Interviewer: A binder has to bury greasy surface without stranding polar groups away from water. How does that problem look on this target, a DUF2057 family protein from Ferrimonas?

Designer: The site spans a helix, strands and loops, so a small helical binder must match both shape and chemistry across varied ground. Every structure and outcome here is computed, with nothing measured in a lab.

Interviewer: The target sequence is: MRALLFALILSAPGLEAATLSLPDGVSLLSINGNAVPRNDQPVALKPGTQVIQLSYTELLTITPEEHELLRSTPVFLSFIAGEGDYRVRLPELNNSKAIRAFINEPTFTLLEGKTPHPARQLTETQLMAQMARFLAKDEG

The starting minibinder is: MSVKEILKEALEELKEEYPEYMGENFLKKLGGISKEDMEDLEDLVKNMSPEDRRSFLKQMVSMVLEMLQ

Here is the predicted structure of the unmutated complex.
């Protein structure tokens, strides 16, 4: 009697959401123009273009009795999300000079797993410049 | 709906909240930004869903209007 091999059709499992993780000091303010009231991590991402708004806050100790709260202006990070696990990475911030430089001109790196992932960083001024092109151009 | 149309619609929706920065003041502020800082906004949002595109572009208008106060 021949045993009939049942052909196993691998059904697609349910979609897993991509995630975003943030290092200490980094706040996620919005995703695609939608405010994010809580930063419960990891944050769920949809596939496709994601534009996240980030800021960085550091409590700098000057002396044991003196502290300074530093906060960067928000910047926007644009990337195409797949189904992987994404993580924001900071440069080395190991002294007050490096921290102050980063606060004044923040630069965020995006990883997918352990591999750098392409992203474009834009300031509020750069986004305003892009918008000026569309609004200043006459139709006719 | 084009990016330009969404931006204009967002400006109209927000004009009651920011009446003194309507129309020409908004455009004058944006027109002072150099072309070297400009990127193609359509390329930035082209792969967004229509809903996300509208939401992001509304955020941009709101951001500029807040800076003009």
């Amino acid at each position: 009697m021949r045993a009939l091999l049942f052909a196993l059709i691998l059904s697609a499992p349910g979609l897993e959401a991509a995630t975003l993780s943030l290092p200490d000091g980094v706040s996620l303010l919005s995703i695609n123009g939608n405010a994010v009231p809580r930063n419960d991590q990891p944050v769920a991402l949809k596939p496709g273009t994601q534009v996240i708004q980030l800021s960085y806050t550091e409590l700098l100790t000057i002396t044991p009795e003196e502290h300074e709260l530093l906060r960067s202006t928000p910047v926007f990070l644009s990337f195409i999300a797949g189904e992987g696990d994404y993580r924001v990475r900071l440069p080395e911030l190991n002294n007050s000079k490096a921290i102050r430089a980063f606060i004044n001109e923040p630069t965020f790196t995006l990883l997918e797993g352990k591999t750098p992932h392409p992203a474009r960083q834009l300031t509020e001024t750069q986004l305003m410049a892009q918008m000026a092109r569309f609004l200043a151009k006459d139709e006719g | 709906m084009s990016v330009k149309e969404i931006l204009k619609e967002a400006l109209e929706e927000l004009k009651e909240e920011y009446p003194e920065y309507m129309g020409e003041n908004f455009l004058k502020k944006l027109g002072g930004i150099s072309k070297e800082d400009m990127e193609d906004l359509e390329d930035l949002v082209k792969n967004m869903s229509p809903e996300d595109r509208r939401s992001f572009l509304k955020q941009m208008v709101s951001m500029v209007l807040e800076m003009l106060q």

The first trial is Glu42→Phe + Asp52→Trp, in binder helices 3 and 4. True or false: binding changes very little.

Designer: False; predicted binding deteriorates. Neither version can be placed reliably on the target, so contacts cannot explain it. The starting design remains the parent sequence, the best so far and the base for further edits.

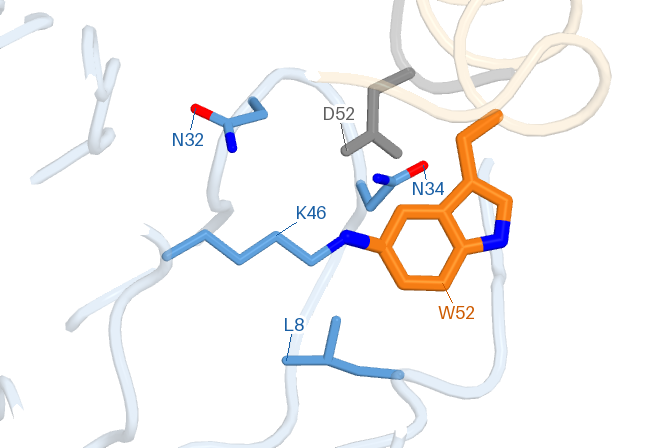
Asp52→Trp near target Asn32, Asn34 and Lys46, with the old side chain gray, the new one orange and target residues blue. Each close-up shows one of several predicted models, with close polar atoms joined by dashes; the text follows the consensus of the predictions, so the two can differ.

Interviewer: Is the Arg53→Leu variant, edited in helix 4, a weaker or stronger partner?

Designer: Stronger, the prediction suggests, and it becomes the parent sequence. The binder now has a credible placement, although Leu53 makes no consistent target contact. Any benefit is presumably indirect.

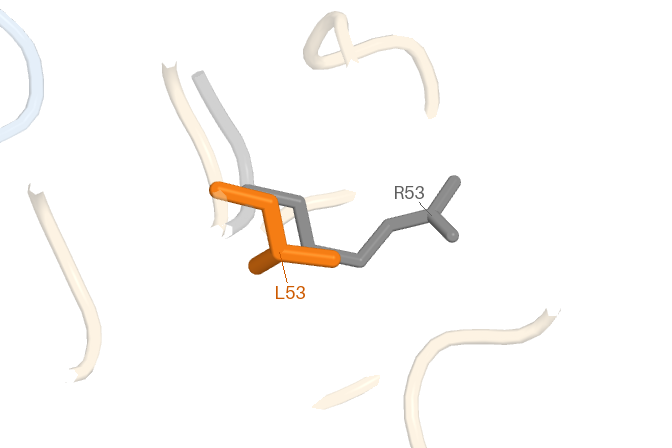
Arg53→Leu, with no target residue near enough to draw.

Interviewer: In helix 4, Gln59 hydrogen-bonds to target Ser30 and Gln53, while Val61 and Met67 rest on target Met131 and Met128, respectively. Could Gln59→Trp + Val61→Phe + Met67→Phe cost the binder some grip?

Designer: Yes, the predicted grip loosens, and the edits are dropped. The placement becomes uncertain again. Three aromatic rings may crowd the interface, but none can be blamed individually.

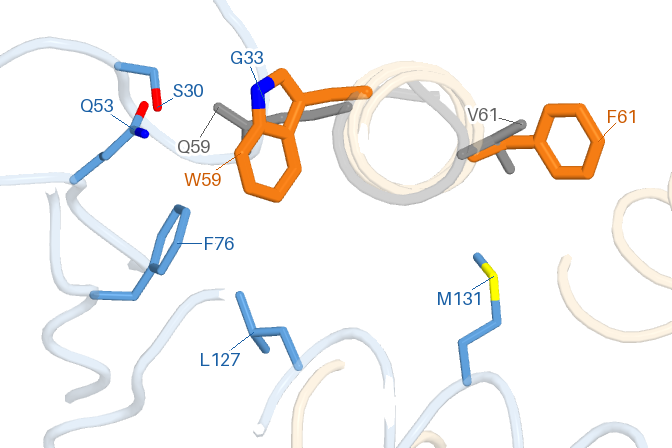
Gln59→Trp + Val61→Phe with target Ser30, Gln53, Phe76 and Met131.

Interviewer: Glu39 in helix 3 forms a salt bridge with target Arg120, and Met63 in helix 4 lies against target Phe76, Glu124 and Leu127. What would you expect Glu39→Lys + Met63→Ala to do to binding?

Designer: Probably weaken it greatly, so the parent sequence stands. No reliable placement emerges. Reversing a charge beside arginine could hurt, as could removing a long packing side chain.

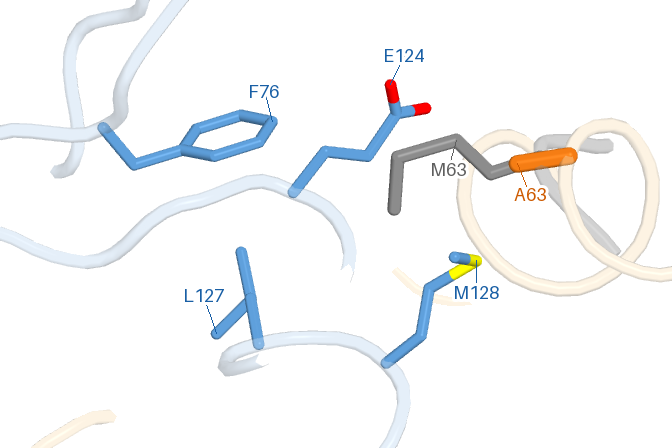
Met63→Ala with target Phe76, Glu124, Leu127 and Met128.

Interviewer: Leu44 in helix 3 only grazes the target's strands and helix. Relative to the parent sequence, is Leu44→Phe tighter or looser?

Designer: Tighter, as modelled, and it is kept. The ring nestles among target Val51, Phe76, Leu122, Leu127 and their neighbours, and a backbone hydrogen bond forms with target Ser78. Phenylalanine probably fills a hollow that leucine leaves partly empty, outweighing a few contacts lost elsewhere.

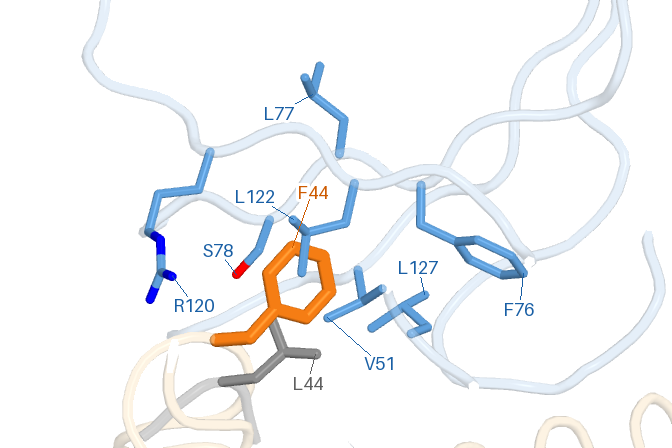
Leu44→Phe among target Val51, Phe76, Ser78, Leu122 and Leu127.

Interviewer: Gln59 still bonds to target Ser30 and Gln53, and Met63 touches target Phe76 and Glu124. True or false: Gln59→Met + Met63→Ala changes binding very little.

Designer: False; computed binding deteriorates, and neither edit stays. Met59 keeps the packing but loses the hydrogen bonds, while Ala63 merely brushes target Met128. Either loss could be responsible.

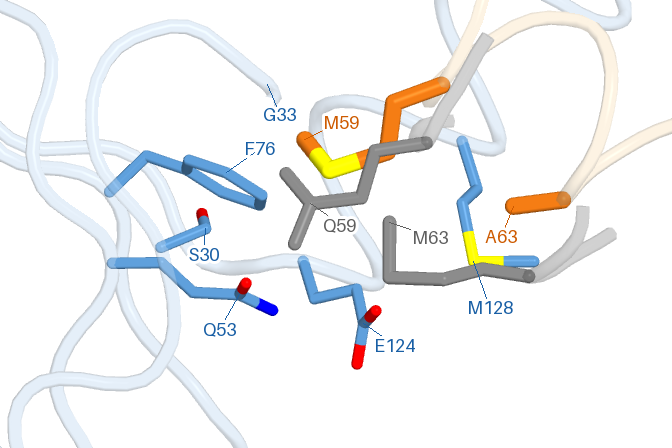
Gln59→Met + Met63→Ala with target Ser30, Gln53, Phe76, Glu124 and Met128.

Interviewer: Phe26 in helix 2 leans on target Leu135, loop residue Asn47 skims target Thr49, and Met63 sits as before. Is Phe26→Leu + Asn47→Gly + Met63→Lys a weaker or stronger partner?

Designer: Stronger, it appears from the prediction, and all three carry forward. Lys63 lies along target Met128 and forms a salt bridge with target Glu124. Leu26 meets target Ala132, while Gly47 stays marginal. The charge pair is a plausible cause, though it is not isolated.

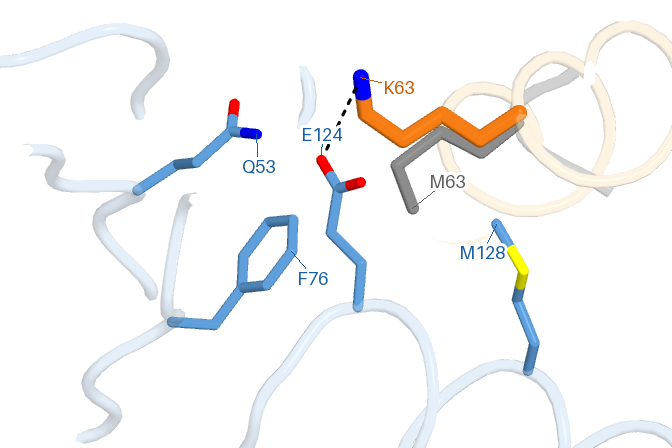
Met63→Lys with target Phe76, Glu124 and Met128.

Interviewer: Gly47 hardly reaches target Thr49, whereas Gln59 retains its hydrogen bonds and touches target Gly33 and Phe76. Could Gly47→Met + Gln59→His cost some grip?

Designer: Yes, the modelled grip loosens, so both are discarded. Met47 adds no real contact, and His59 keeps only target Gly33. Histidine is polar, but its ring probably cannot reproduce the reach and geometry of glutamine's amide.

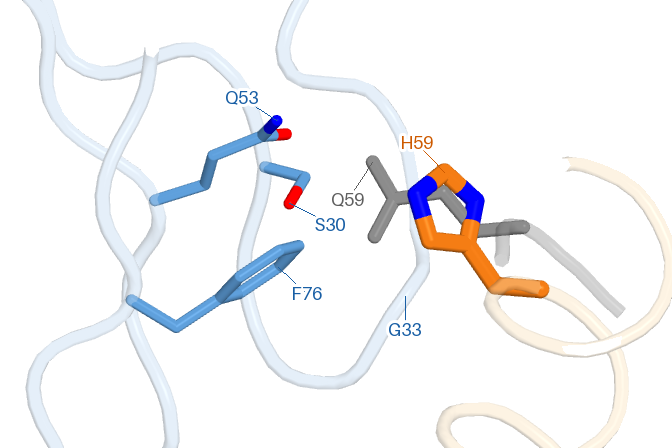
Gln59→His with target Ser30, Gly33, Gln53 and Phe76.

Interviewer: In helix 3, Asp37 has a backbone hydrogen bond with target Gln130, which Asp40 scarcely reaches. What do you expect from Asp37→Glu + Asp40→Glu?

Designer: Stronger predicted binding, and both join the parent sequence. Glu37 forms a salt bridge with target Arg133, while Glu40 hydrogen-bonds to target Gln130 and touches target Leu122. The charges are unchanged, so the extra reach of one methylene group may be what helps.

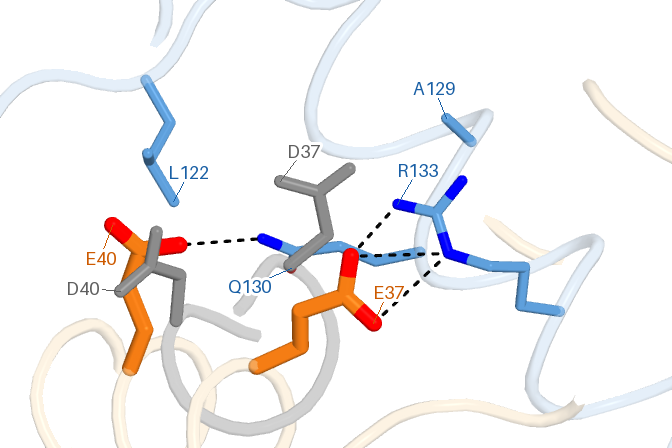
Asp37→Glu + Asp40→Glu with target Leu122, Gln130 and Arg133.

Interviewer: Leu27 in helix 2 contacts target Ala132 and Ala136, Leu41 in helix 3 contacts target Met131, and Ser55 in helix 4 skims the target loop around Gly33. Is Leu27→Met + Leu41→Thr + Ser55→Ala tighter or looser?

Designer: Much looser in the prediction, and it is set aside. Met27 keeps only target Ala136, Ala55 meets target Gly33, and Thr41 retains target Met131 while hydrogen-bonding to target Gln130. These modest changes do not explain so large a drop.

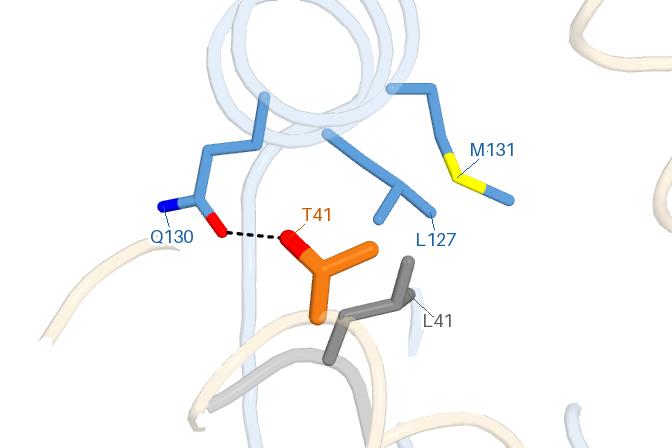
Leu41→Thr with target Leu127, Gln130 and Met131.

Interviewer: Val64 in helix 4 sits among target Met128, Met131, Ala132 and Leu135. True or false: Val64→Lys changes binding very little.

Designer: False; predicted binding deteriorates sharply, and valine stays. Lysine touches only target Met128. This greasy patch probably offers nothing to repay the cost of taking a charge out of water.

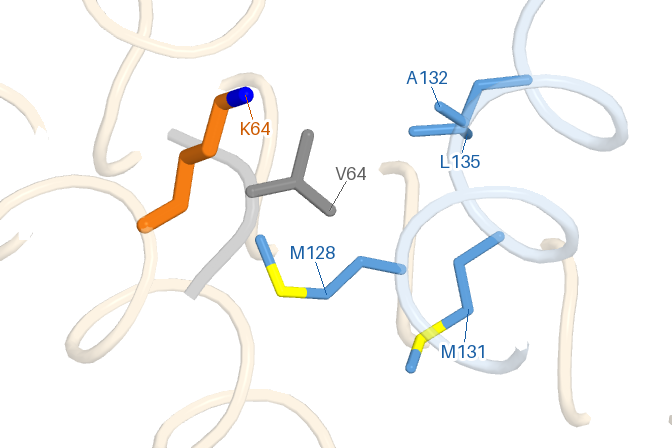
Val64→Lys with target Met128, Met131, Ala132 and Leu135.

Interviewer: Leu27 and Val64 have those same contacts, and Asp43 in helix 3 just brushes target Arg120. Is Leu27→Ala + Asp43→Leu + Val64→Ala a weaker or stronger partner?

Designer: Apparently neither, as computed, so the parent sequence is unchanged. Ala27 loses steady contact, Ala64 keeps target Met131, and Leu43 lies against target Arg120. Position 64 may tolerate shrinking better than a charge, although gains and losses could be cancelling.

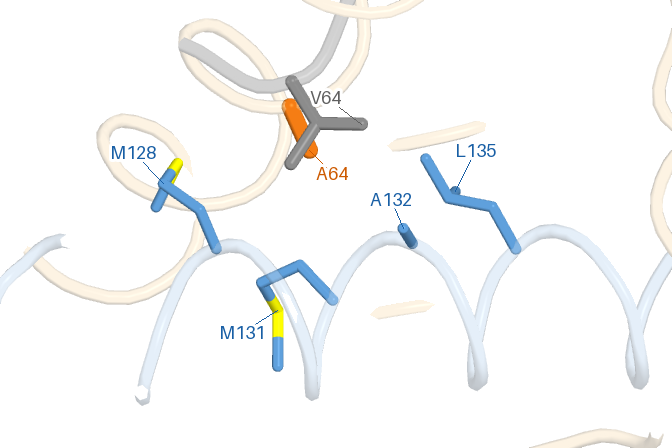
Val64→Ala with target Met128, Met131, Ala132 and Leu135.

Interviewer: Loop residue Tyr21 grazes target Glu139, Glu40 bonds to target Gln130, and Lys63 pairs with target Glu124. What would Tyr21→Met + Glu40→Ala + Lys63→Glu do to binding?

Designer: I would expect it to weaken, and none is retained. Met21 has no stable partner, Ala40 loses the hydrogen bond, and Glu63 puts a negative charge beside target Glu124. Gln59 also loses its bond to target Ser30. Repulsion and lost bonds may both contribute.

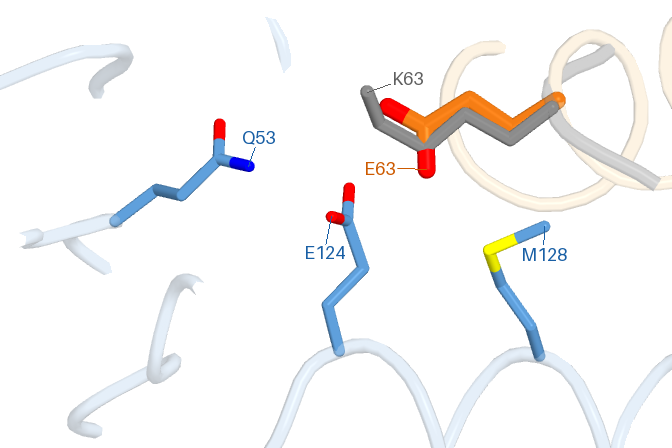
Lys63→Glu with target Gln53, Glu124 and Met128.

Interviewer: Lys29 in helix 2 has no lasting target contact. Asp43 only skims target Arg120, as Leu65 in helix 4 does target Leu135. Could Lys29→Arg + Asp43→Glu + Leu65→Phe cost some grip?

Designer: No, the predicted grip tightens, and all three are kept. Arg29 and Glu43 form salt bridges with target Asp138 and Arg120, respectively, and Phe65 settles against target Leu135. Each keeps its chemical character while reaching farther, so the credit may be shared.

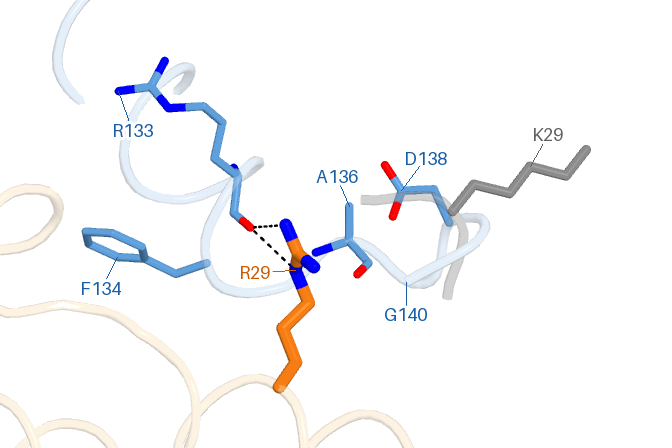
Lys29→Arg, with the old binder laid onto the new pose, near target Arg133, Phe134 and Asp138.

Interviewer: Leu30 in helix 2 lightly touches target Phe134, and Lys35 in helix 3 has no regular target partner. Is Leu30→Ile + Lys35→Asp tighter or looser?

Designer: Tighter, by prediction, and it becomes the parent sequence. Ile30 only brushes target Phe134 and Leu135, and Asp35 remains unengaged. Binder Leu41 gains a backbone hydrogen bond with target Gln130, but the edited residues' own contacts do not explain the gain.

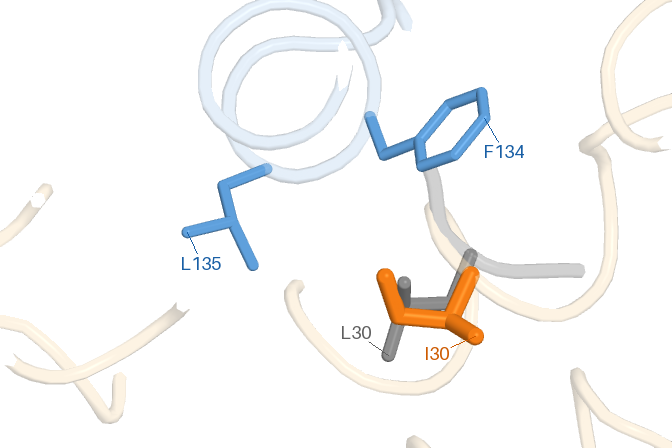
Leu30→Ile with target Phe134 and Leu135.

Interviewer: Leu57 in helix 4 makes only glancing contact with target Met131. True or false: Leu57→Arg changes binding very little.

Designer: False; modelled binding deteriorates greatly, so leucine stays. Arg57 finds no steady target partner, and the binder shifts, losing the contacts of Leu26 and Arg29 with target Leu135. Leucine may support the binder's own core, where a charge would be disruptive.

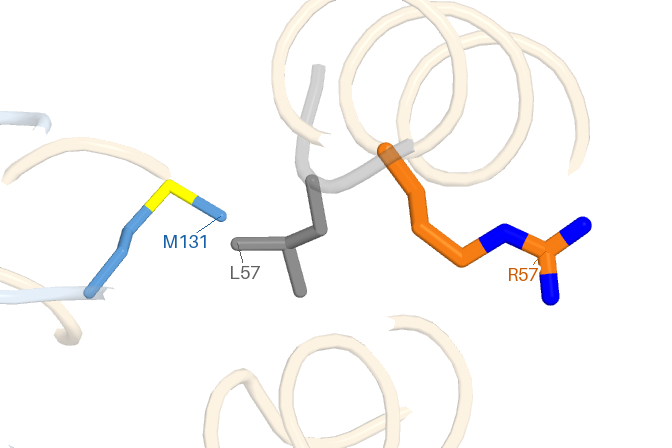
Leu57→Arg with target Met131.

Interviewer: Asn25 in helix 2 grazes target Glu139, and Glu43 pairs with target Arg120. Is Asn25→Arg + Glu43→Trp a weaker or stronger partner?

Designer: Far weaker, the prediction suggests, and both are dropped. Arg25 makes no lasting contact, and Trp43 touches target Arg120 without a salt bridge. As with leucine earlier, packing here may be no substitute for glutamate's charge pair, though Arg25 could share the blame.

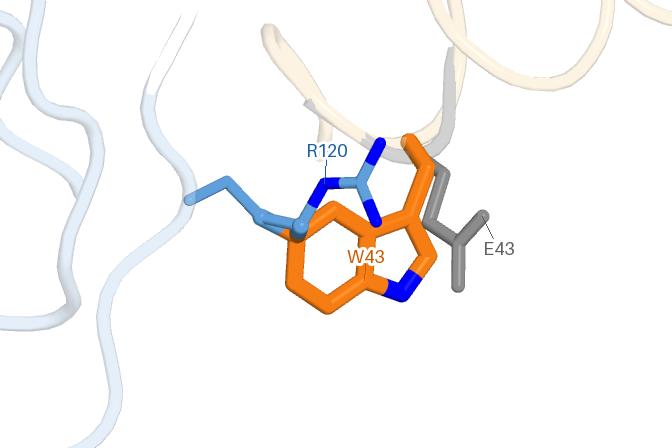
Glu43→Trp with target Arg120.

Interviewer: Asp52 in helix 4 hydrogen-bonds to target Asn32 and forms a salt bridge with target Lys46. Could Asp52→Leu cost some grip?

Designer: Yes, the computed grip loosens severely, and aspartate stays. Leucine only skims target Asn32 and Gln50, and the binder shifts. The carboxylate probably anchors this polar edge, which would also fit the earlier decline involving tryptophan here.

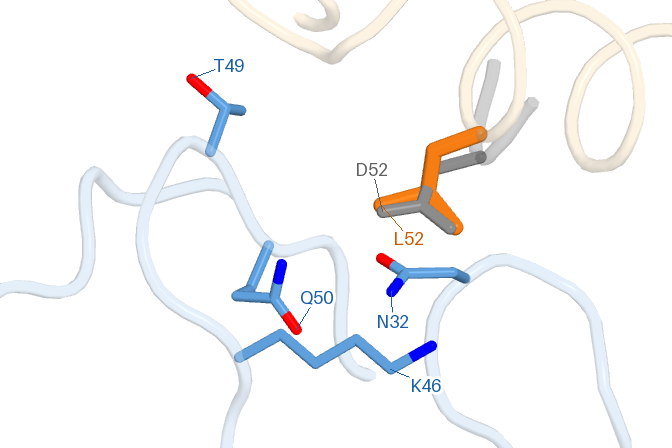
Asp52→Leu with target Asn32, Lys46, Thr49 and Gln50.

Interviewer: Which design is best overall?

Designer: The one carrying Phe26→Leu + Lys29→Arg + Leu30→Ile + Lys35→Asp + Asp37→Glu + Asp40→Glu + Asp43→Glu + Leu44→Phe + Asn47→Gly + Arg53→Leu + Met63→Lys + Leu65→Phe. Its predicted binding is far better than the start's, with a confidently modelled interface.

Its sequence is: MSVKEILKEALEELKEEYPEYMGENLLKRIGGISDEEMEELEEFVKGMSPEDLRSFLKQMVSKVFEMLQ

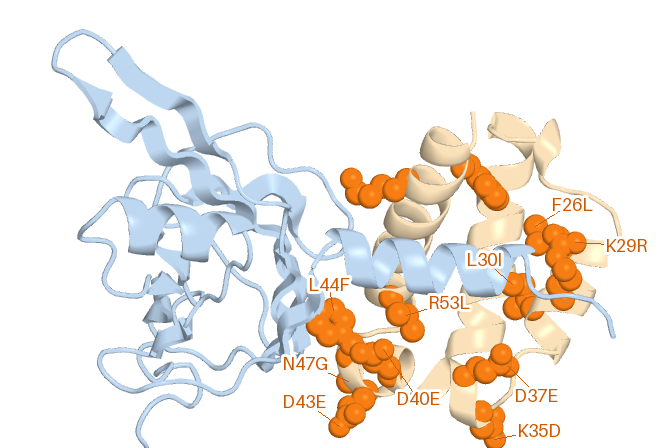
The whole final complex, with the target pale blue, the binder pale orange and side chains that differ from the start as orange spheres.

Interviewer: What does this target want from a binder?

Designer: The predictions favor a nonpolar centre. Binder Phe44 and Phe56 cover target Val51 and Phe76, while binder Met60, Val61, Val64 and Phe65 line the target helix around Met128, Met131 and Leu135.

Around that centre, they favor polar side chains of matching charge and length: Asp52 for target Asn32 and Lys46, Gln59 for target Ser30 and Gln53, Lys63 for target Glu124, Glu43 for target Arg120, and Glu40 for target Gln130. Binder Arg29 and Glu37 both end up engaging target Lys137. Apart from Asp52, these preferences rest on combined edits, so they are less certain.

They disfavor a positive charge at binder position 57 or 64, a greasy residue at 52 and, more tentatively, an acid at 63 or replacing Gln59. They also favor leucine over arginine at binder positions 53 and 57, even though those side chains have little direct contact with the target.